# Fitting a minibinder to a mycobacterial PASTA domain

The target was a PASTA domain-containing protein from an unclassified Mycolicibacterium, and the sequence shown may represent just one domain.

Target sequence: MKFCAPFAASVLMAGGLLFAGPATAAGDDATETWTMPDVTGKTLAQAQSAIAGLSDDVTFRTVSTDMTGYARPQLSAPSWTVCATAPRPGGTITAKTTVIFGVVRLHSEPC

Its binding site was a surface of β-strands bordered by loops. The binder was a 64-residue miniprotein that laid its own strands against that surface.

Starting binder: QLKTKTYKGWTFVSDSDNPEIMAFRRKTGAVLYFDKNKPPEAAKDKDGNPPLTKEDVKKLMKLQ

A model of the two together, with the target as the first chain:
């Protein structure tokens, strides 16, 4: 137990122990939110990485769908372009939100 | 659960754990959004494609 879990300030134990979960028990303000980044025009892989990078602790659920209606599976995330997202860019994400990417094939299909 | 439906040239996409319905028009790239928690409203994209009436939106929101 050297330092706080992450680093930064090298916070020393000042005679008390750091709590494992800082006030995560605060139920009424436990609804943390994030802002949906604008990932339109990026690959699905880049969009997925952007969402994963919003939090070290929360794993956000993401799903993708073929916007052309052909129902093609997105088996290789770098091969798809994100054309639309829900939430919309600038919108609100919570830990319960499923982020949706609407995609088309990279290079061959315009948004 | 992800849901997809096509209507009047728009593809509507939603999920039970997302308060928004997004609509995408493939050929133009136009996007519209509807909030599940708000009353349906008529919608027209900025590219002049045929509008969605309030009744069209109401019908589609009931299916999501």
């Amino acid at each position: 137990m050297k330092f706080c879990a992450p680093f930064a300030a090298s916070v020393l134990m000042a005679g008390g122990l750091l709590f494992a979960g800082p006030a995560t028990a605060a139920g009424d303000d436990a609804t943390e939110t994030w802002t949906m980044p604008d990932v339109t025009g990026k690959t699905l892989a880049q969009a997925q990485s952007a969402i994963a990078g919003l939090s070290d602790d929360v794993t956000f659920r993401t799903v993708s769908t073929d916007m052309t209606g052909y129902a093609r599976p997105q088996l290789s995330a770098p091969s798809w372009t994100v054309c639309a997202t829900a939430p919309r860019p600038g919108g609100t994400i919570t830990a319960k939100t499923t982020v949706i990417f609407g995609v088309v094939r990279l290079h061959s299909e315009p948004c | 659960q992800l849901k997809t439906k096509t209507y009047k040239g728009w593809t509507f996409v939603s999920d039970s754990d997302n308060p928004e319905i997004m609509a995408f028009r493939r050929k133009t790239g136009a996007v519209l959004y509807f909030d599940k928690n708000k009353p349906p409203e008529a919608a027209k994209d900025k590219d002049g494609n045929p509008p969605l009436t309030k009744e069209d939106v109401k019908k589609l929101m009931k299916l999501q």

The target's strands presented T65, C83, A84, T85, A86 and I100, while its loops supplied R61, M67, T68, R88, T98 and C111. All structures and outcomes here were computed from models of the interface, not measured. Each candidate was made from the parent sequence, meaning the best design up to that point, and compared with it.

## The target's M67 patch and its arginines

Candidate 1 combined T11I with F24M, and predicted binding improved. On binder strand 2, T11 had only grazed target M67, whereas isoleucine packed against it, as binder V13 now did too. On strand 3, F24 had touched target M67, C83 and C111, and methionine retained only M67. Replacing a hydroxyl with hydrocarbon plausibly suited the nonpolar M67 side chain, although this comparison could not separate the substitutions. Both entered the parent sequence.

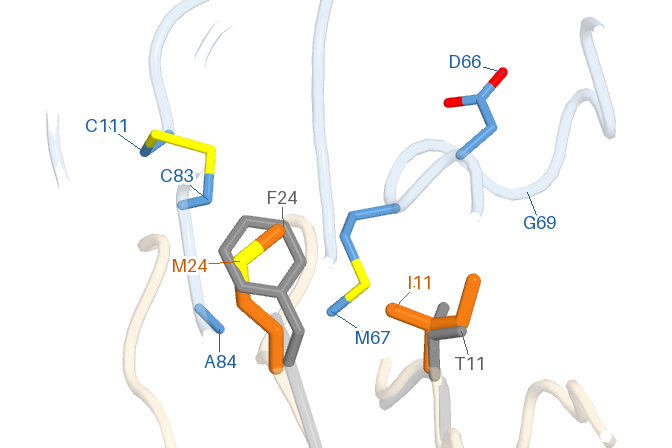
T11I and F24M near target M67, C83 and C111, with old side chains in gray, new ones in orange and target residues in blue. Here and below, any dashes link polar atoms that lie close in one sampled model; the text follows the consensus of the predictions, so the two can differ.

Candidate 2 carried D15Q, which was computed to be strongly unfavorable. Binder D15, on strand 2, had formed a salt bridge with target R61 and rested against T98 and I100. With glutamine, the binder could not be placed reliably. Glutamine is longer and neutral, so the result suggested that this spot needed a short, negatively charged side chain. D15 was kept.

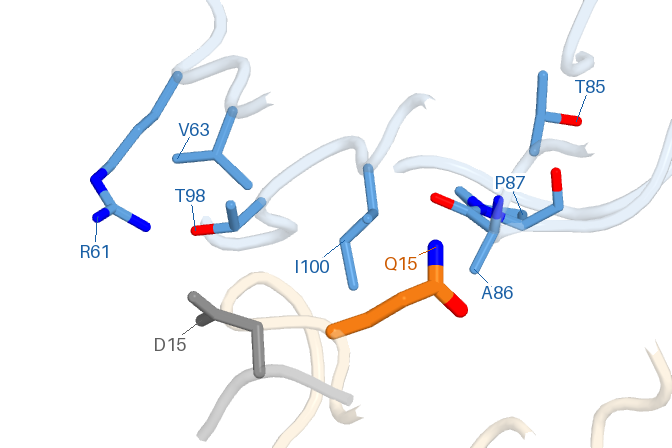
D15Q, laid onto the parent's pose, near target R61, T98 and I100.

With E20R in candidate 3, the modelled interaction became much weaker. Binder E20, on strand 3, had held target R88 through both a salt bridge and a hydrogen bond to its backbone. The variant had no trustworthy docked structure. Arginine would have removed those interactions and set like charges together, a likely explanation. E20 stayed.

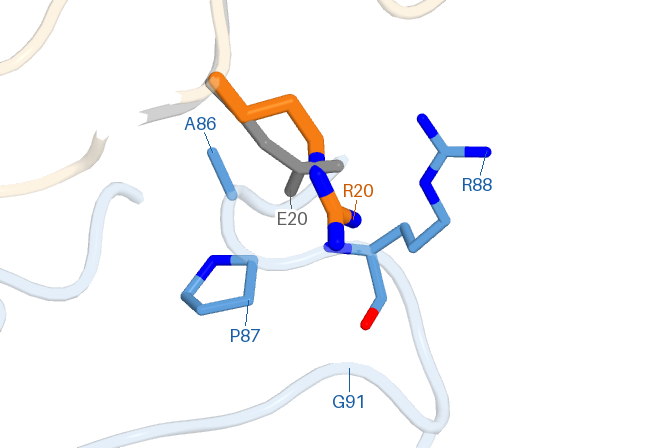
E20R, laid onto the parent's pose, beside target P87 and R88.

Candidate 4 restored phenylalanine with M24F, and predicted binding was essentially unchanged. The ring kept the contact with target M67 and added C83, while binder I11 reached target T68. In exchange, binder V13 left M67 and binder T4 lost a hydrogen bond to target T65. Since either residue served at position 24, T11I was probably responsible for the gain in candidate 1. The parent sequence retained M24.

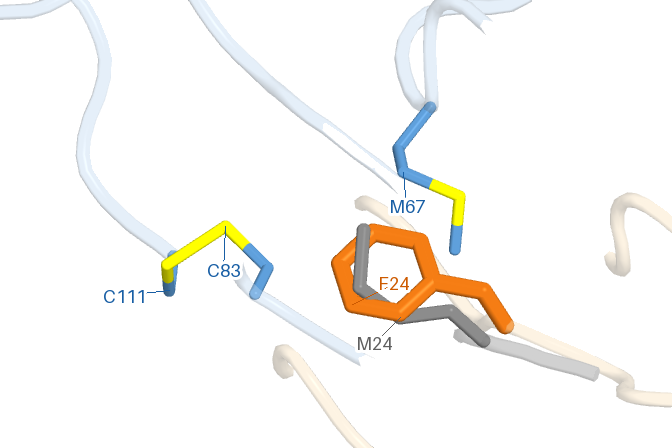
M24F beside target M67, C83 and C111.

## The middle of the sheet and its borders

Candidate 5 paired V13W with R26T and was far inferior by the score. Binder V13, on strand 2, had packed against target T65 and M67, and the loop residue R26 against target T68. No dependable pose emerged for the variant. Tryptophan may have been too large for the space between the sheets, and threonine too short to reach T68, but their effects could not be separated. Neither was kept.

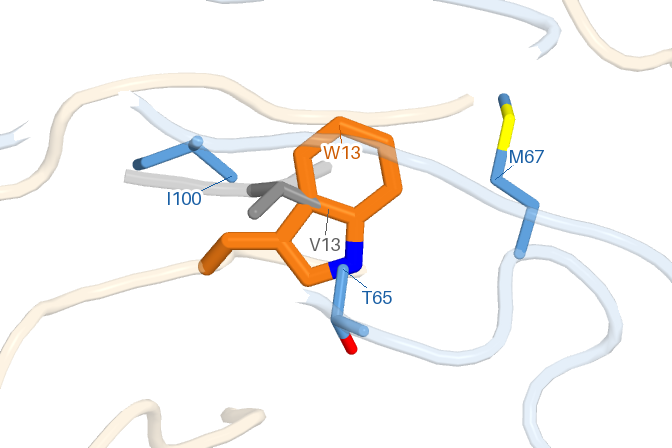
V13W near target T65, M67 and I100.

In candidate 6, I11T and D15S greatly reduced predicted binding. Binder T11 still packed on target M67 and added a hydrogen bond to its backbone. Binder S15, however, lost the salt bridge to target R61 and the packing on T98, and only brushed I100. Nearby, binder N18 let go of target A86, and D17 traded its backbone pairing with target T98 for a different hydrogen bond. A new backbone bond between binder G29 and target C111 did not compensate. The loss of charge echoed D15Q, though reverting I11 may also have contributed. Both substitutions were dropped.

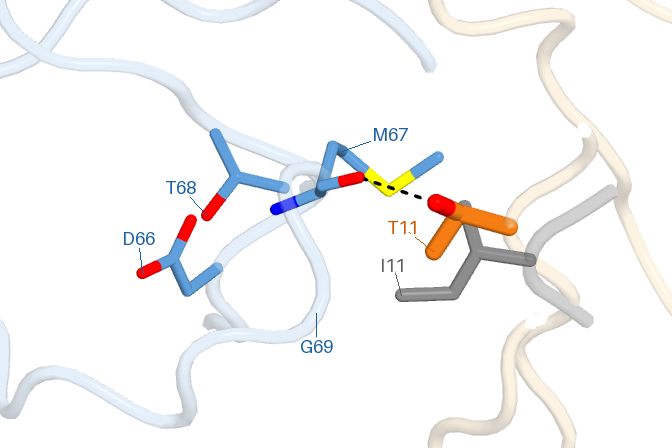
I11T beside target M67, T68 and G69.

M22W and M24L, together in candidate 7, were predicted to destabilize the complex severely. Binder M22, on strand 3, had lain across target A84, T85, A86 and I100. Tryptophan kept A86 and I100 and reached P87, while binder L24 touched its surroundings only lightly. The binder shifted, gaining a hydrogen bond from its V31 backbone to target R88 but losing contacts with target T65, M67 and T98. A rigid indole may have fitted this surface of small side chains less well than flexible methionine. The parent sequence stood.

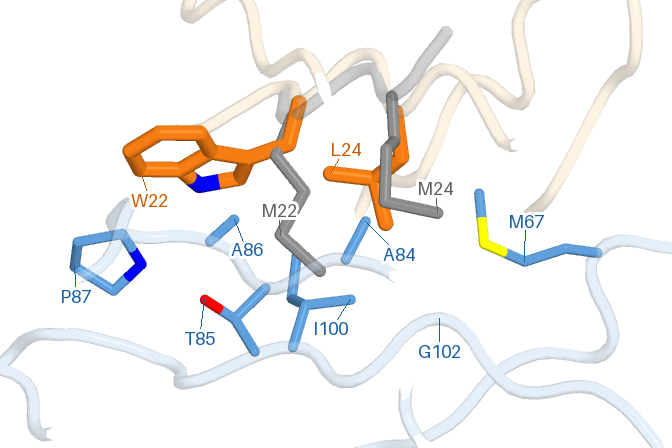
M22W and M24L, with the old binder laid onto the new pose, near target M67, A84, A86, P87 and I100.

Candidate 8 introduced E20Q and Y33R, and the modelled interaction weakened sharply. Binder Y33, on strand 4, had hydrogen-bonded to the backbone of target T85 and packed against T85 and R88, the partner of binder E20. The variant's position on the target was left uncertain. Together the substitutions removed a negative charge and added a positive one near R88, so either or both could have been responsible. They were discarded.

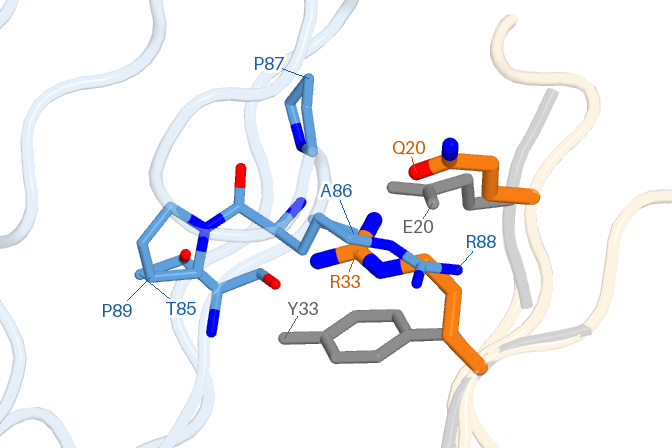
E20Q and Y33R, laid onto the parent's pose, near target T85, R88 and P89.

For candidate 9, with V13M and N18H, predicted binding fell steeply. The binder's loop residue N18 had hydrogen-bonded to the backbones of target A86 and T98 and packed on A86 and I100. Histidine instead packed against target K96 and bonded to its backbone. Binder M13 kept target T65 but exchanged M67 for I100. The binder moved, breaking the backbone bond between its D17 and target T98. Asparagine's compact amide probably bridged two target segments in a way the ring could not, although M13 may have shared the blame. Neither substitution was retained.

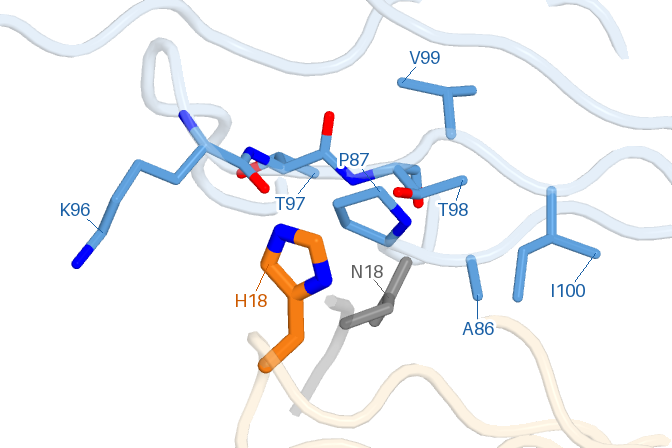
N18H among target A86, K96, T98 and I100.

Candidate 10 contained only V13T, which was computed to be highly unfavorable. Valine had packed on target T65 and M67, and with threonine no pose could be assigned with confidence. These side chains have nearly the same shape, differing by a hydroxyl in place of a methyl. The likely cost was therefore burying a polar group in a nonpolar contact. V13 remained.

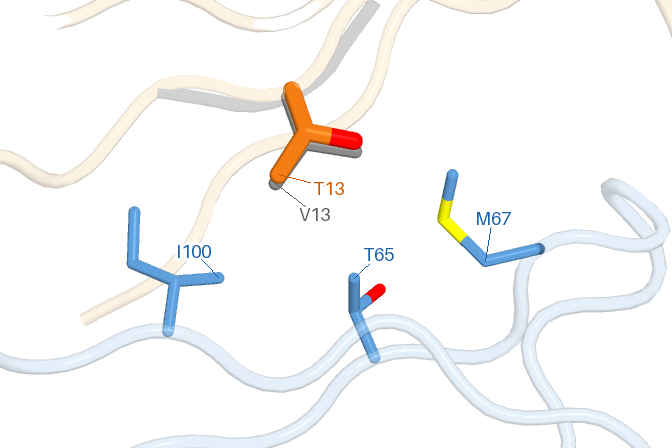
V13T, laid onto the parent's pose, near target T65, M67 and I100.

## Around target M67 and T85

Candidate 11, with I11F and Y33W, was about level with the parent sequence by the score. Binder F11 kept target M67 and added G69. Binder W33 preserved the hydrogen bond to the target T85 backbone and the packing on R88, though not the packing on T85. Elsewhere, binder T4, V13 and M22 lost their respective contacts with target T65, M67 and I100. Tryptophan, like tyrosine, offers an aromatic face and a hydrogen-bond donor, which may explain the tolerance. The pair was not adopted.

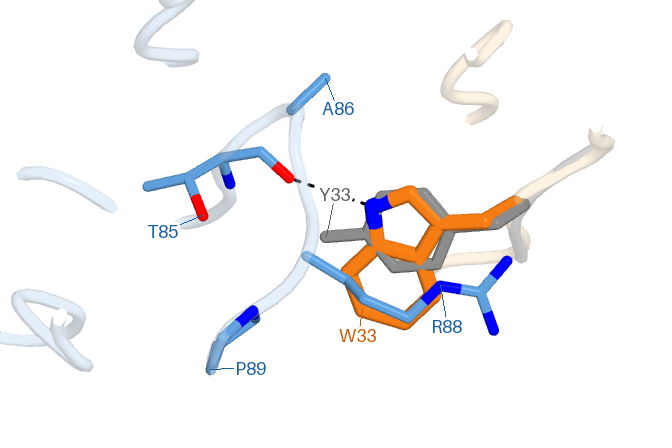
Y33W beside target T85, A86 and R88.

Candidate 12 combined M22F with M24S and reduced predicted binding. Phenylalanine kept the target contacts of binder M22 and added M67, but serine at position 24 scarcely reached M67. Binder V13 also lost M67, and Y33 stopped packing on target T85. The ring may have disturbed its neighbors, or serine may have left a gap. Both methionines stayed.

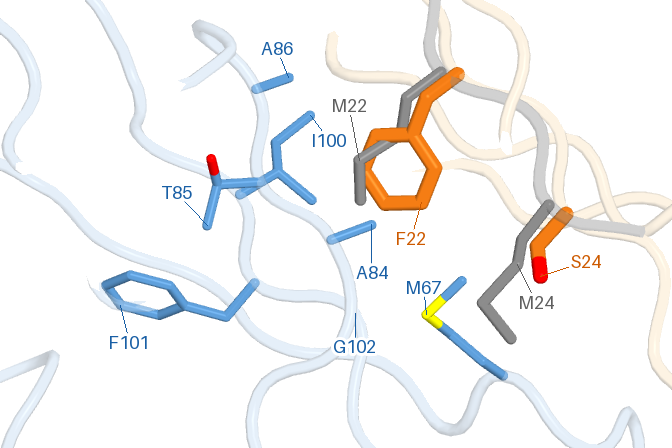
M22F and M24S near target M67, A84, T85, A86 and I100.

M24R, in candidate 13, left the modelled interaction about as strong as before. Arginine still packed on target M67 and added hydrogen bonds to the backbones of M67 and P110. Binder I11 gained target T68 and G69, and binder D15 bonded to target T98, while binder V13 lost M67. Arginine's hydrocarbon stem apparently stood in for methionine, with the extra bonds bringing no net benefit. M24 was kept.

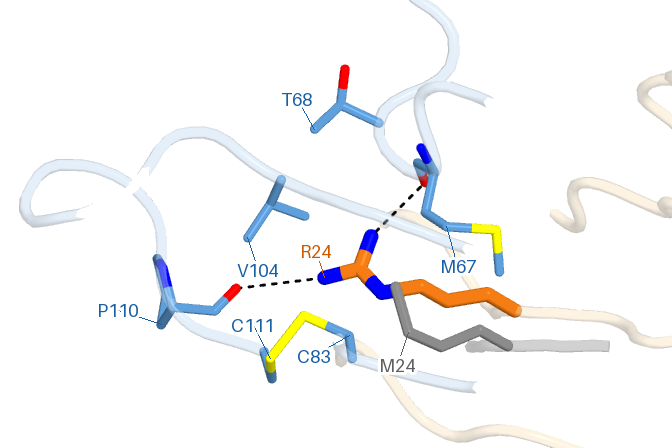
M24R near target M67, P110 and C111.

## The sheet and its surroundings

Candidate 14 carried F12V and N49K, and predicted binding improved. Neither binder position 12, on strand 2, nor position 49, in a loop, touched the target consistently before or after, so the contacts did not explain the gain. An indirect effect on the binder's fold was possible. Both substitutions joined the parent sequence.

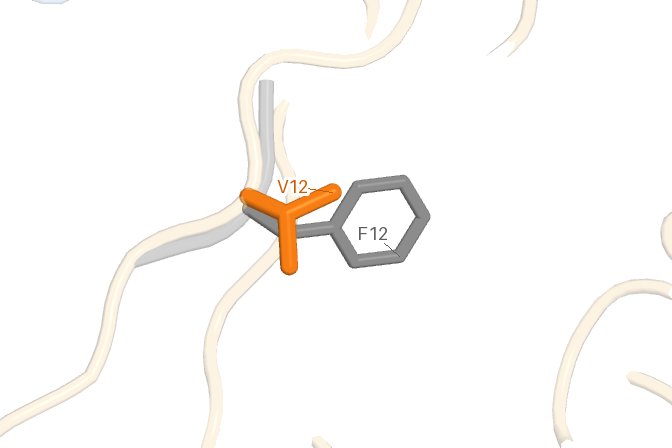
F12V, with no target residue close enough to be drawn.

In candidate 15, M22W and Y33E were predicted to destabilize the complex greatly. Binder W22 kept target A86 and I100 but lost A84 and T85. Binder E33 made no lasting contact, giving up tyrosine's hydrogen bond and packing. The binder shifted, with its M24 moving onto target A84, T85 and A86 and its V13 leaving T65 and M67. Both M22W candidates had thus been displaced, which cast suspicion on tryptophan without isolating it. Neither substitution was carried forward.

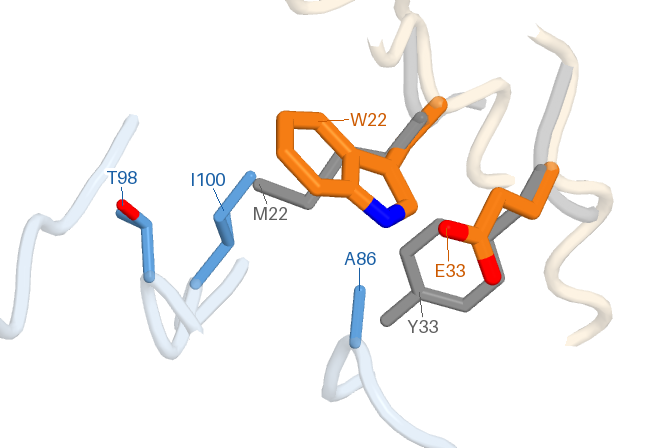
M22W and Y33E, with the old binder laid onto the new pose, near target A86, T98 and I100.

Candidate 16, with M24T and Y33T, was markedly inferior by the score. Binder T24 kept target M67 but lost C83. Binder T33 packed on and hydrogen-bonded to target R88, yet no longer reached T85 or A86. Binder E20 gained target P87, while T4, V13 and M22 lost target T65, M67 and A86, respectively. The shorter side chains probably left the interface underfilled, and the parent sequence was retained.

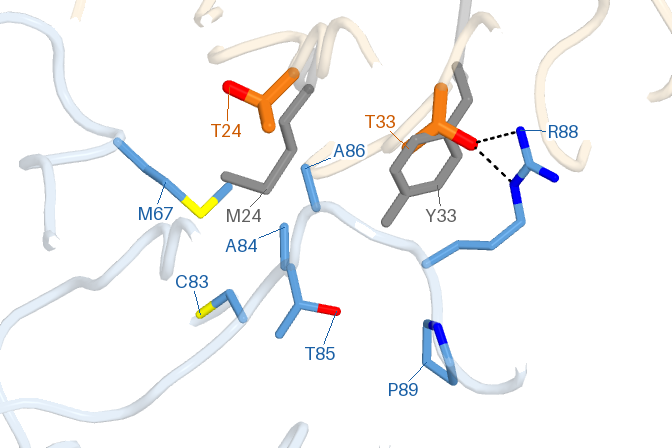
M24T and Y33T near target M67, C83, T85, A86 and R88.

With R25H in candidate 17, the modelled interaction grew stronger. Neither arginine nor histidine at this position on binder strand 3 made persistent contact with the target, so the cause was not evident from the interface. The substitution was kept.

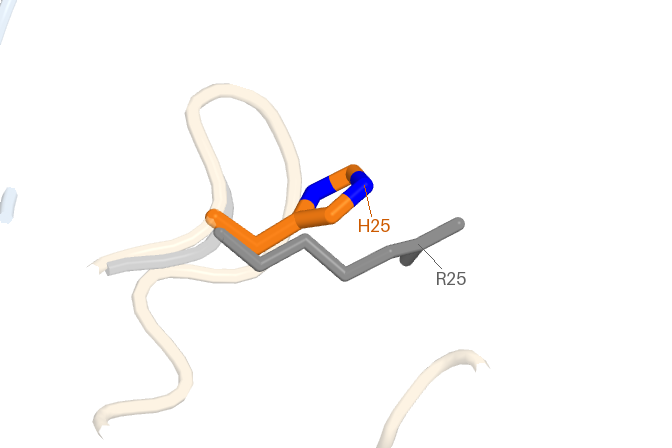
R25H, with no target residue near enough to be drawn.

## The interface as a whole

Candidate 17 was the best design overall, carrying T11I, F12V, F24M, R25H and N49K. Its interface was modelled with confidence, and its predicted binding was far better than that of the starting binder.

Final binder: QLKTKTYKGWIVVSDSDNPEIMAMHRKTGAVLYFDKNKPPEAAKDKDGKPPLTKEDVKKLMKLQ

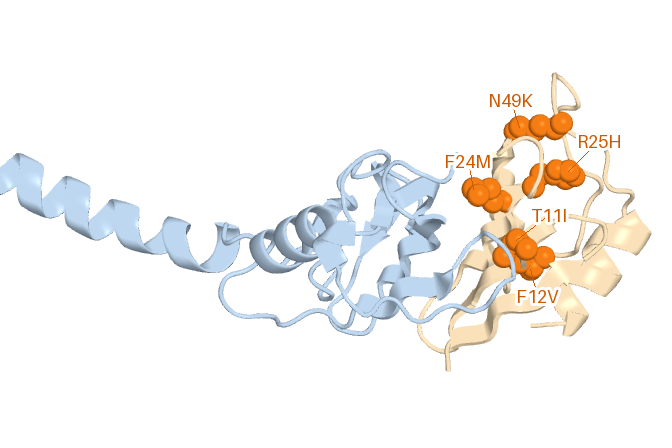
The final complex, with the target in pale blue, the binder in pale orange and the side chains that differ from the start as orange spheres.

The predictions favored a nonpolar center held between two acidic anchors, binder D15 against target R61 and binder E20 against target R88. Every candidate that removed either charge had much weaker predicted binding. They also favored keeping binder N18, whose amide linked the backbones of target A86 and T98, although it was never replaced alone.

In the center, the models preferred small, nonpolar valine at binder position 13 and flexible methionine at 22, over target A84, T85 and A86. Target M67 was best served by a hydrophobic residue at binder position 11 and a long or large one at 24, where methionine, phenylalanine and arginine were comparable. Binder position 33 appeared to need an aromatic hydrogen-bond donor that could reach the target T85 backbone while lying against R88.

The predictions argued against a polar group at binder position 13 and a positive charge facing target R88. Less certainly, because the substitutions came in pairs, they disfavored tryptophan at 13 or 22, short side chains at 24 and nonaromatic ones at 33. Outside the contact surface, they favored H25 and the pairing of V12 with K49, for reasons the contacts did not reveal.